# Lab notebook: an antibody Fv against a secretion-system sorting domain

## The starting design

The target was a C-terminal sorting domain-containing protein of a bacterial secretion system, from Ignavibacteria; the stretch modelled may be only one domain of it.

Target sequence: MTFPEDPLVDVKDDISSEYDYFLFQNYPNPFNPITTIKYSIKHSGFVSLKVFDILGREIASLVSDVQPEGNHSYIFDGQNLTSGVYFISLTVEGIVISSKMIVAK

The binder was an antibody Fv, with heavy chain HC and light chain LC. Residues marked HC or LC are the binder's, all others are the target's, and each chain is numbered sequentially.

Starting binder sequence: VH: EVQLVESGGGVVQPGRSLRLSCAASEFISNFYVMHWVRQAPGKGLEWVALIALDNDEKYYADSVKGRFTISRDNSKNTLYLQMNSLRAEDTAVYYCARDHRYSSDYNKDEEVWGQGTTVTVSS VL: EIVMTQSPAFMSATPGDKVNISCKASQDISKYLNWYQQKPGEAAIFIIQEATKLVPGISPRFSGSGYGTDFTLTINNIESEDAAYYFCLQDDTVPLTFGGGTKVEIK

Folding the sequences together gives this model.
């Protein structure tokens, strides 16, 4: 998987390739108003974890700092979001991985 | 700067199908929201459809839901609109547009429209 | 769906005039109102984003205001090149909806 200047990444559920960098499906999903977002990274490095709406607007920046290798968890509060589809984006070492989450009031 | 070129328009009878293409000079990867917008002769603009992340999230105007399908092929930098069961009311110039990509900053000032392709549905 | 009502549908202006175009949403759309300019035979051009933000490269004679349901596009010191249709678009809620448009003519 390679990332050009404008990254092109499809998130896959194939478990054989995912232990290096992985963005798990948030749980619960759908959720109201709390969900847990989990991810794993192969090497310590700068991590950007963000939430976007379907129109590409940044709704929240959840993580924006150096993280150690391993598994991470973030509790996301969607209390102020309307019902609908949102996207979670994980960026690490130039790799962008995305997942869909659903707010259901 | 990206340039978008629509093609595939033409004159067809009601009930027939057409597939519109929108070729991009640069990336229209799944991190860009892409739109189709149409304008009937002498009328205003009508949003038709959008496609978002991973080609899984597609949204349509009620007037075309169930008949039109938006899709894109990132390897060809091409957006599509499959239009089935065409009606006279679908007669319009169809524009594609590249909206904002998923990034750290929302910035709709990078929105780009094509020049349009004409679809005429008549008996 | 959110109905966007533009007024006036038509107007005629003299070079140098200040022109206001109204756009009203049927429900609260916060700041998520965009303005477009369309000259005859051309694709629309994006001029104002998020109600008030001038798109880079667009003349500062254009400005936008409003929040919630009532929005205004203002063209100061109007010039002959500004003769066009103007459309608002809400992108708060899918389906996205345009206003009906305002035709501006310059005498």
């Amino acid at each position: 998987m390679t990332f050009p200047e404008d990254p092109l990444v499809d998130v896959k559920d194939d478990i054989s390739s995912e232990y290096d960098y992985f963005l798990f499906q948030n749980y619960p999903n759908p959720f109201n108003p709390i969900t847990t977002i989990k991810y794993s990274i192969k090497h310590s490095g700068f991590v950007s974890l963000k939430v976007f709406d379907i129109l590409g607007r940044e709704i929240a920046s959840l993580v924006s700092d150096v993280q150690p290798e391993g598994n991470h968890s973030y509790i996301f509060d969607g209390q102020n979001l309307t019902s609908g589809v949102y996207f979670i984006s994980l960026t690490v070492e130039g790799i962008v991985i995305s997942s869909k989450m659903i707010v259901a009031k | 700067e990206v340039q978008l070129v629509e093609s595939g328009g033409g004159v067809v009878q009601p009930g027939r199908s057409l597939r519109l293409s929108c070729a991009a000079s640069e990336f229209i990867s799944n991190f860009y929201v892409m739109h189709w917008v149409r304008q009937a002769p002498g009328k205003g603009l009508e949003w038709v459809a959008l496609i978002a992340l991973d080609n899984d999230e597609k949204y349509y105007a009620d007037s075309v839901k169930g008949r039109f399908t938006i899709s894109r092929d990132n390897s060809k930098n091409t957006l599509y609109l499959q239009m089935n069961s065409l009606r006279a009311e679908d007669t319009a110039v169809y524009y594609c547009a590249r909206d904002h990509r998923y990034s750290s900053d929302y910035n709709k000032d990078e929105e780009v429209w094509g020049q349009g392709t004409t679809v005429t549905v008549s008996s | 769906e959110i109905v966007m009502t533009q007024s006036p549908a038509f107007m005629s202006a003299t070079p140098g005039d200040k022109v206001n175009i109204s756009c009203k949403a049927s429900q609260d759309i916060s700041k998520y109102l965009n303005w477009y300019q369309q000259k005859p035979g051309e694709a629309a051009i994006f001029i104002i984003q998020e109600a008030t933000k001038l798109v880079p490269g667009i003349s500062p004679r254009f400005s936008g205001s409003g929040y919630g349901t009532d929005f205004t596009l203002t063209i100061n010191n109007i010039e002959s090149e500004d003769a066009a249709y103007y459309f608002c678009l809400q992108d708060d809620t899918v389906p996205l909806t345009f206003g009906g448009g305002t035709k501006v003519e310059i005498k």

Nothing was measured in a lab: the structures were computed, and each effect was called from a prediction model's score for the interface.

In the starting model, the binder covered a greasy patch edged with charge. HC Phe31 lay against Val96, HC Val33 against Leu55, and HC Ala52 and HC Leu53 against Phe87. HC Glu57 formed a salt bridge with Lys100, while HC Tyr102 reached Phe52, Gly56 and Phe87 and hydrogen-bonded to the Ile54 backbone. From the light chain, LC Asp91 paired with Arg57, and LC Val94 and LC Leu96 covered Ile54 and Leu55. This design was the first incumbent.

## HC Y32S and HC Y106V

HC Tyr32 had no steady contact, while HC Tyr106 lay against Arg57. The double mutant scored far below the incumbent, which was kept. Its interface could not be modelled with confidence, so no new contacts can be read. One possible reason is that valine lacks the aromatic ring tyrosine had offered Arg57.

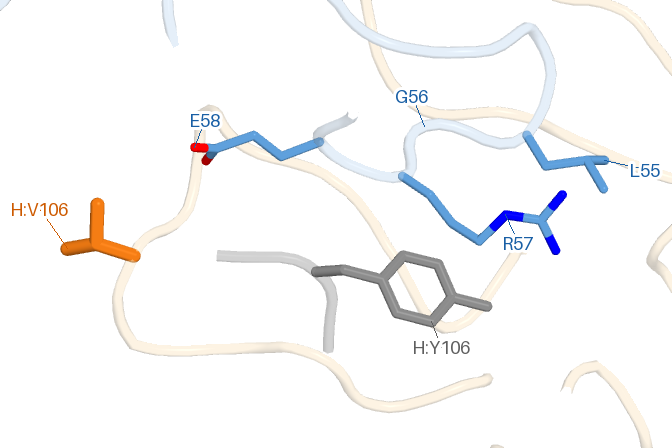
HC Y106V laid onto the earlier design's pose, with the old side chain gray, the new one orange, and target Leu55, Gly56, Arg57 and Glu58 blue. Each close-up shows one of several predicted models, with close polar atoms joined by dashes; the text counts only contacts that most of the models share.

## HC L53F, HC R101Y, HC S103K and LC D91L

HC Leu53 covered Phe87, HC Arg101 and HC Ser103 made only slight contact with Gly56 and Phe52, and LC Asp91 held Arg57 through a salt bridge and a backbone hydrogen bond. The mutant underperformed the incumbent in silico by a wide margin, and the incumbent stayed. Again the model gave no trustworthy interface. Leucine cannot pair with arginine's charge, which may have contributed, but the four mutations were not separated.

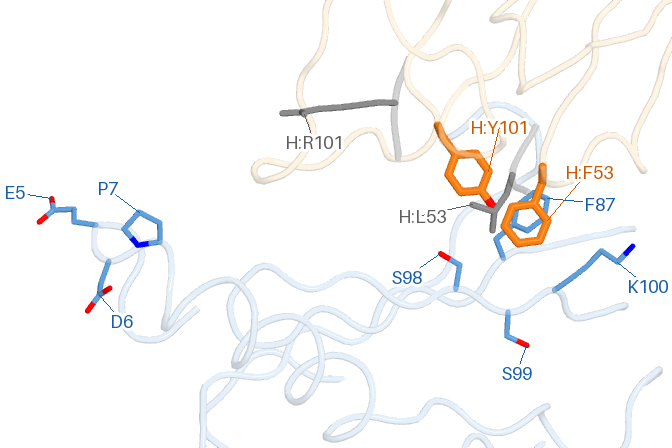
HC L53F and R101Y, with target residues including Phe87, Ser98 and Lys100.

## HC N30L and HC S103L

HC Asn30 touched nothing steadily, and HC Ser103 only grazed Phe52. The mutant scored level with the incumbent, which was retained. HC Leu103 now covered Phe52 and Phe87, and its backbone hydrogen-bonded to Ser89. The pose shifted, however, and HC Val33 lost Leu55, HC His100 lost Gly56 and HC Tyr102 lost Phe52. The new greasy contact was probably offset by those losses.

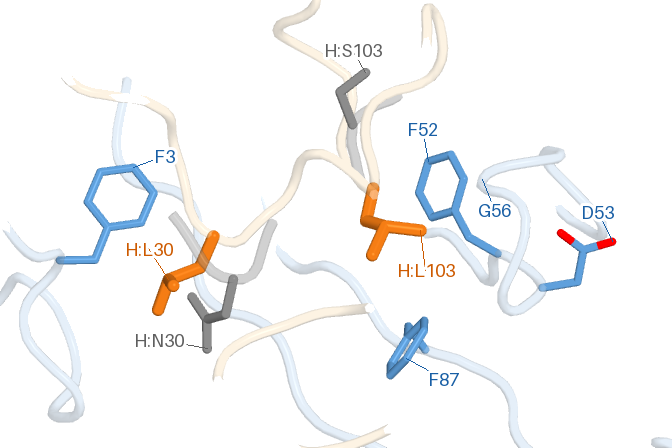
HC S103L and N30L, the old binder laid onto the new pose, with target Phe52, Gly56 and Phe87 among those drawn.

## HC N55E and LC S30R

Neither HC Asn55 nor LC Ser30 had a steady contact. Together the mutations were predicted to boost binding, and the mutant became the incumbent. The new side chains still touched nothing steadily, but the pose moved: HC Leu53 and HC Arg101 gained Phe52, and HC Ser103 hydrogen-bonded to Glu58. HC Tyr102 lost its contacts with Phe52 and the Ile54 backbone. The contacts do not clearly explain the gain, nor which mutation brought it.

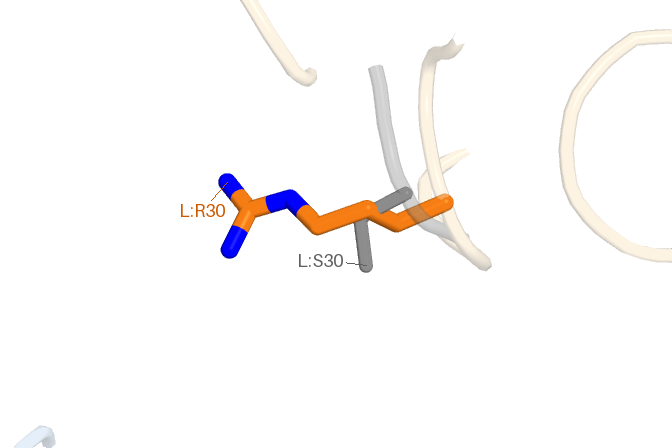
LC S30R, with no target residue close enough to be drawn.

## HC Y59G, HC D99G, HC Y102L and HC S103A

HC Tyr59 lay against Ile54, HC Asp99 was at the edge of Leu55, HC Tyr102 shared a backbone-to-backbone hydrogen bond with Glu58, and HC Ser103 met Phe52 and Glu58. The mutant was computed to be strongly unfavorable, so the incumbent stood. HC Leu102 did reach Phe52, Gly56 and Phe87, but both glycines lacked steady contacts, and HC Asp54 lost its salt bridge with Lys100. Losing that charge pair may have hurt, though no single mutation can be blamed.

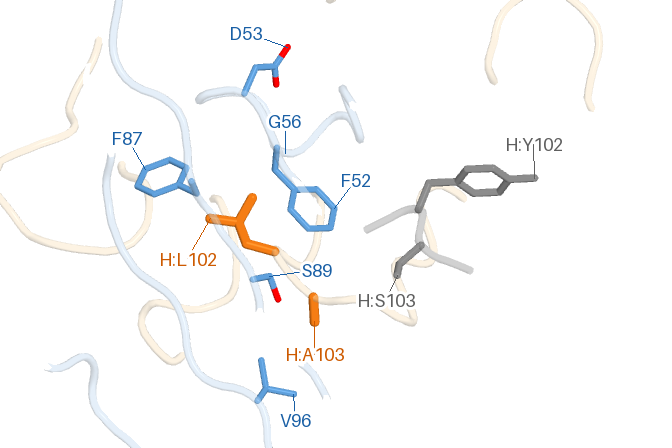
HC Y102L and S103A, the old binder laid onto the new pose, with target Phe52, Phe87 and Ser89 among those drawn.

## HC V33F

HC Val33 sat against Leu55. This single mutation was predicted to diminish binding severely, and the incumbent was kept. No dependable interface was modelled. Phenylalanine is much bulkier than valine, so crowding is a likely reason.

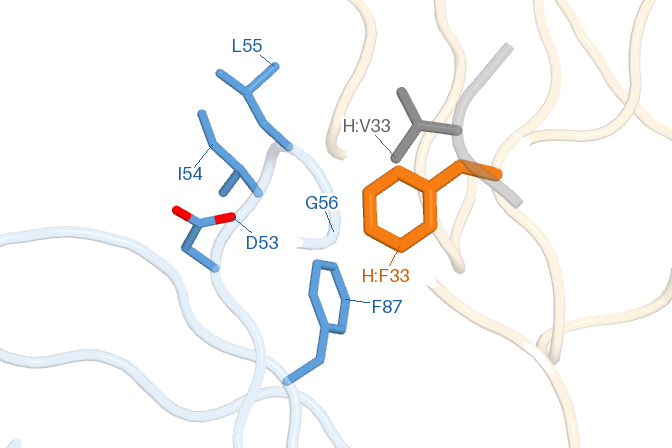
HC V33F, with target Ile54, Leu55 and Phe87 among those drawn.

## LC K31Y

LC Lys31 had no steady contact with the target. The mutant matched the incumbent's score and was not carried forward. LC Tyr31 made no steady contact either, which fits the flat result.

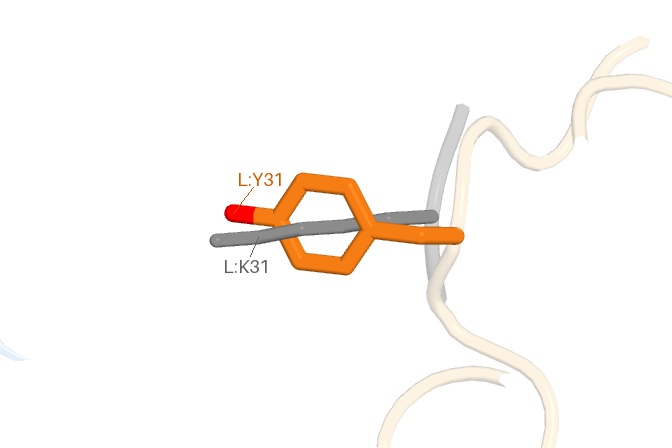
LC K31Y, with no target residue close enough to be drawn.

## HC Y102K and HC D105Y

HC Tyr102 still shared its backbone hydrogen bond with Glu58, and HC Asp105 paired with Lys50 and hydrogen-bonded to Ser48. The score barely moved, and the incumbent remained. HC Lys102 lay against Phe52, but HC Tyr105 found no steady partner, and neighboring contacts with Phe52, Glu58 and Lys50 disappeared. Why such losses cost nothing overall is not evident from the contacts.

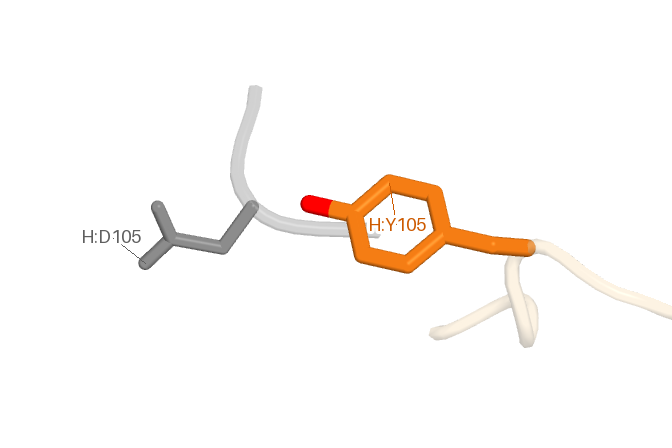
HC D105Y, the old binder laid onto the new pose, with no target residue close enough to be drawn.

## HC L53P

HC Leu53 covered Phe52 and Phe87. Changed alone, it left the mutant scoring below the incumbent, which stayed in place. HC Pro53 had no steady contact, and HC Glu57 no longer lay against Phe87, although HC Tyr102 regained the Ile54 backbone. The likely cost was leucine's greasy contact with the two phenylalanines.

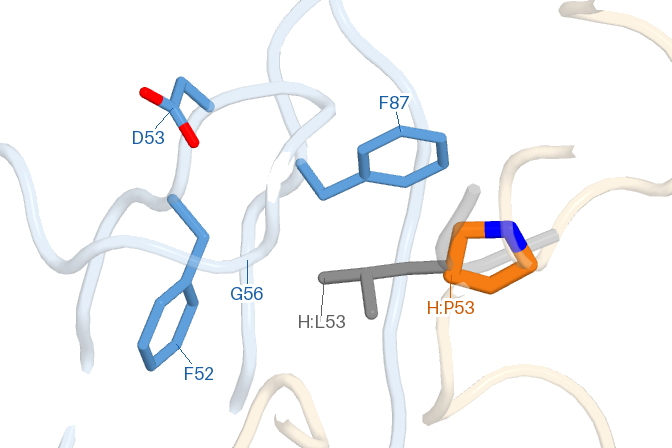
HC L53P, with target Phe52, Asp53, Gly56 and Phe87.

## HC L53Y, HC E57L, HC Y59W and LC D91F

HC Leu53 covered Phe52 and Phe87, HC Glu57 bridged to Lys100, HC Tyr59 met Ile54, and LC Asp91 bridged to Arg57. The mutant underperformed in silico, and the incumbent was retained. HC Tyr53 reached Phe87 and Lys100, and HC Trp59 kept Ile54. HC Leu57 kept only Val85, and LC Phe91 lay against Arg57 without a salt bridge. Losing two acid-to-base pairs plausibly outweighed the added aromatic surface.

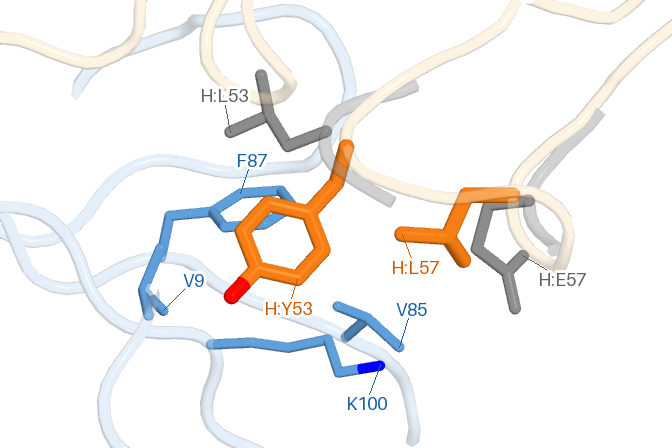
HC L53Y and E57L, the old binder laid onto the new pose, with target Val9, Val85, Phe87 and Lys100.

## HC A52P, HC L53F, HC R101Y and HC K108Y

HC Ala52 touched Ile54 and Phe87, HC Leu53 touched Phe52 and Phe87, HC Arg101 touched Phe52, and HC Lys108 touched nothing steadily. The mutant scored about even with the incumbent, which was kept. Every replacement had the same partners as its predecessor; only the hydrogen bond from HC Ser103 to Glu58 was lost. Preserved contacts probably explain the preserved score.

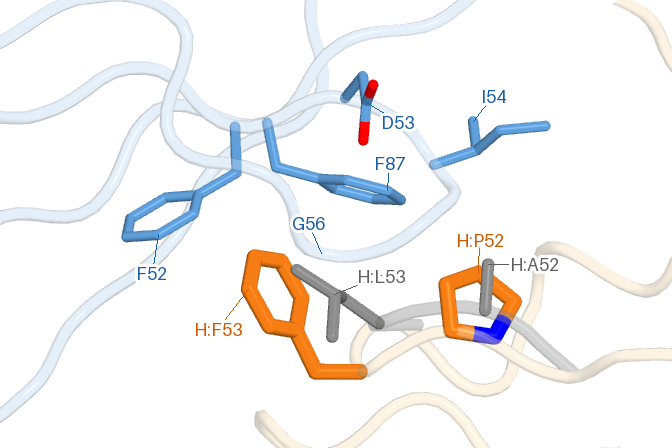
HC L53F and A52P, with target Phe52, Ile54 and Phe87 among those drawn.

## HC D54N, HC D56G, HC S104N and LC D91E

HC Asp54 bridged to Lys100, which HC Asp56 also approached; HC Ser104 hydrogen-bonded to Lys50 and Glu58; and LC Asp91 bridged to Arg57. The combination was computed to be unfavorable and was set aside. HC Asn54 kept Phe87 but not the salt bridge, HC Gly56 touched nothing steadily, and HC Asn104 met Lys50 and Thr91 only lightly. LC Glu91 kept its backbone hydrogen bond to Arg57 without the salt bridge. Weaker charge pairing is the likeliest reason.

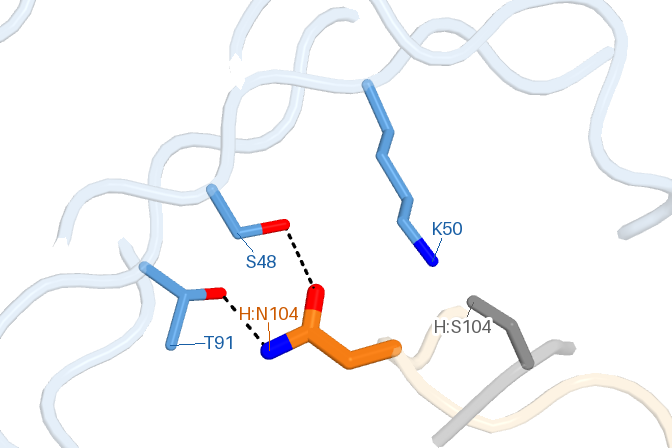
HC S104N, the old binder laid onto the new pose, with target Ser48, Lys50 and Thr91.

## HC D99G

HC Asp99 only brushed Leu55. This single mutation, part of an earlier failed combination, was now tested alone and outperformed the incumbent in silico, taking its place. HC Gly99 had no steady contact, but the pose shifted: HC His100 met Gly56, and HC Tyr102 regained Phe52 and the Ile54 backbone. Removing a charged side chain beside greasy Leu55 may have helped.

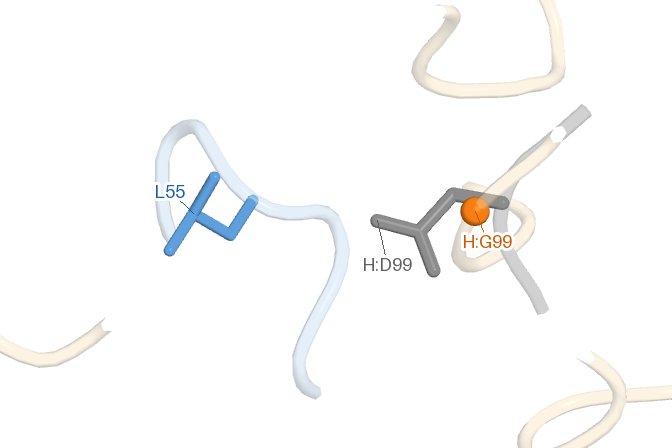
HC D99G, with target Leu55.

## HC Y106T

HC Tyr106 no longer had a steady contact in this incumbent. The mutant scored essentially the same, and the incumbent remained. HC Thr106 made no steady contact either, so little was there to lose.

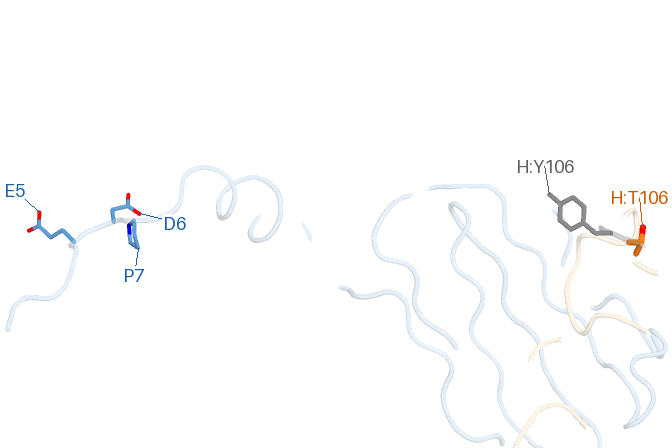
HC Y106T, with target Glu5, Asp6 and Pro7.

## HC F31Y, HC L53D, HC Y106F and HC N107R

HC Phe31 lay against Val96 and HC Leu53 against Phe87, while HC Tyr106 and HC Asn107 were without steady contacts. The mutant scored below the incumbent, which stayed. HC Tyr31 kept Val96 and added a hydrogen bond to its backbone; HC Asp53 kept Phe87 and hydrogen-bonded to Ser98. The other two still touched nothing steadily. A charged aspartate suits the face of Phe87 poorly, which may have mattered, but the mutations were tested together.

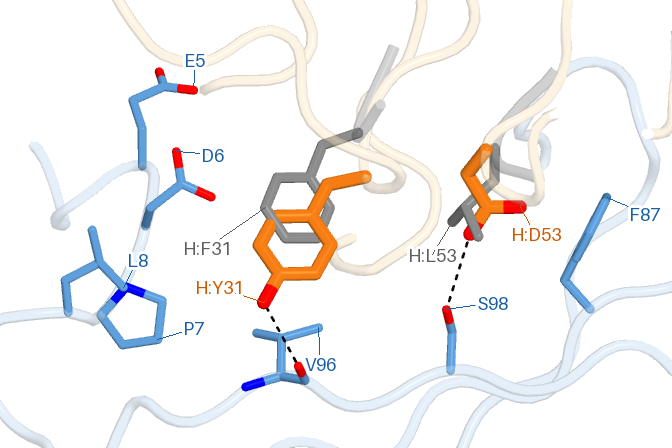
HC F31Y and L53D, with target Phe87, Val96 and Ser98 among those drawn.

## HC F31Y

HC Phe31 lay against Val96. Made alone, the mutation left the score about unchanged, and the incumbent was kept. HC Tyr31 again held Val96 and hydrogen-bonded to its backbone. Since the ring was preserved, the added hydroxyl seems to have brought little, and the previous mutant's loss probably lay elsewhere.

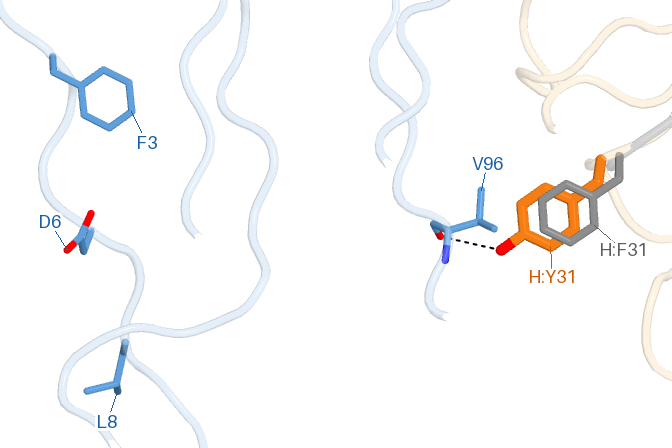
HC F31Y, with target Phe3, Asp6, Leu8 and Val96.

## HC E26R, HC A52R, HC R101S and HC Y106F

HC Ala52 covered Phe87, HC Arg101 lightly met Phe52 and Gly56, and HC Glu26 and HC Tyr106 had no steady contacts. The mutant was predicted to diminish binding greatly, and the incumbent held. HC Arg52 still lay against Phe87, and the other three positions were little changed. Nearby, however, HC Leu53 lost Phe87 and HC Asp54 lost its salt bridge with Lys100. That lost charge pair may be part of the reason.

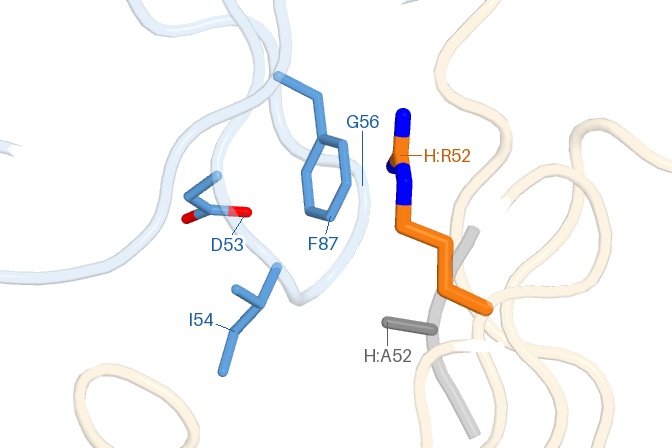
HC A52R, with target Asp53, Ile54, Gly56 and Phe87.

## HC N30G, HC L53P, HC Y59R and HC H100R

HC Asn30 had no steady contact, HC Leu53 lay against Phe87, HC Tyr59 against Ile54, and HC His100 against Leu55 and Gly56. The mutant scored above the incumbent and replaced it. HC Arg59 kept Ile54, while HC Arg100 kept both its partners, added Arg57 and hydrogen-bonded to the Leu55 backbone. HC Gly30 and HC Pro53 had no steady contacts, and LC Asp91 lost its salt bridge with Arg57. The extra reach and hydrogen bond of HC Arg100 may have helped, but the four mutations were not separated.

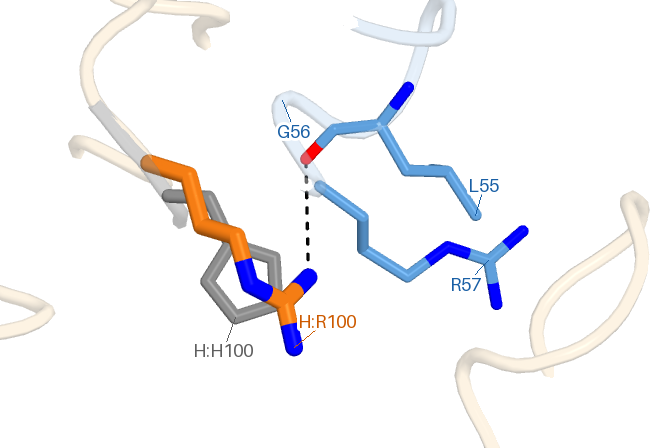
HC H100R, with target Leu55, Gly56 and Arg57.

## The final design

The last mutant was the best overall, and was predicted to be far better than the starting design. It carried HC N30G, L53P, N55E, Y59R, D99G and H100R, plus LC S30R.

Final binder sequence: VH: EVQLVESGGGVVQPGRSLRLSCAASEFISGFYVMHWVRQAPGKGLEWVALIAPDEDEKRYADSVKGRFTISRDNSKNTLYLQMNSLRAEDTAVYYCARGRRYSSDYNKDEEVWGQGTTVTVSS VL: EIVMTQSPAFMSATPGDKVNISCKASQDIRKYLNWYQQKPGEAAIFIIQEATKLVPGISPRFSGSGYGTDFTLTINNIESEDAAYYFCLQDDTVPLTFGGGTKVEIK

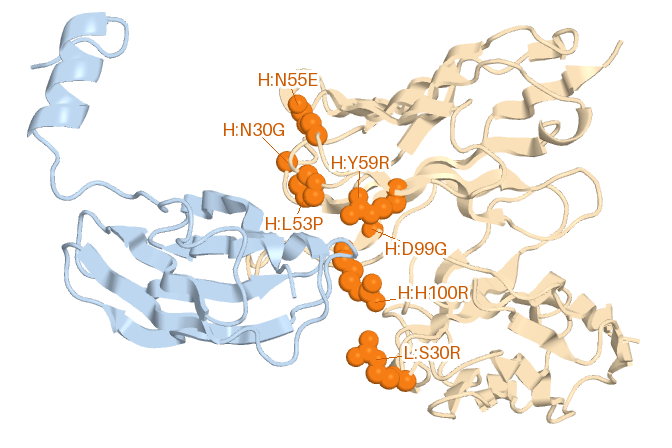
The whole final complex, with the target pale blue, the binder pale orange, and the side chains that differ from the start as orange spheres.

## What this target wants from a binder

The predictions favored greasy contact at the center and acids at the basic edges. HC Tyr102 was the hub of the final model, touching Phe52, Ile54, Gly56 and Phe87, though its replacement by lysine, alongside D105Y, cost nothing. Position HC 31 wants an aromatic ring against Val96; phenylalanine and tyrosine served equally. HC Val33 should stay small, since phenylalanine alone was strongly unfavorable.

Lys100 wants acids: HC Asp54, Asp56 and Glu57 all paired with it in the final model, and mutants that lost such pairs scored worse, always with other changes present. Arg57 likewise favors an acid from the light chain. Every replacement of LC Asp91 came in a losing combination, yet in the final design LC Asp92 carried that salt bridge instead.

At HC 100, arginine looks promising beside Leu55 and Gly56, and at HC 59 it kept Ile54, but both were tested only within a group. Glycine at HC 99 has firmer support, having helped alone. HC 53 depends on context: proline hurt alone, then appeared in the winning combination. The patterns to avoid are bulk at HC 33 and the loss of acids facing Lys100 and Arg57.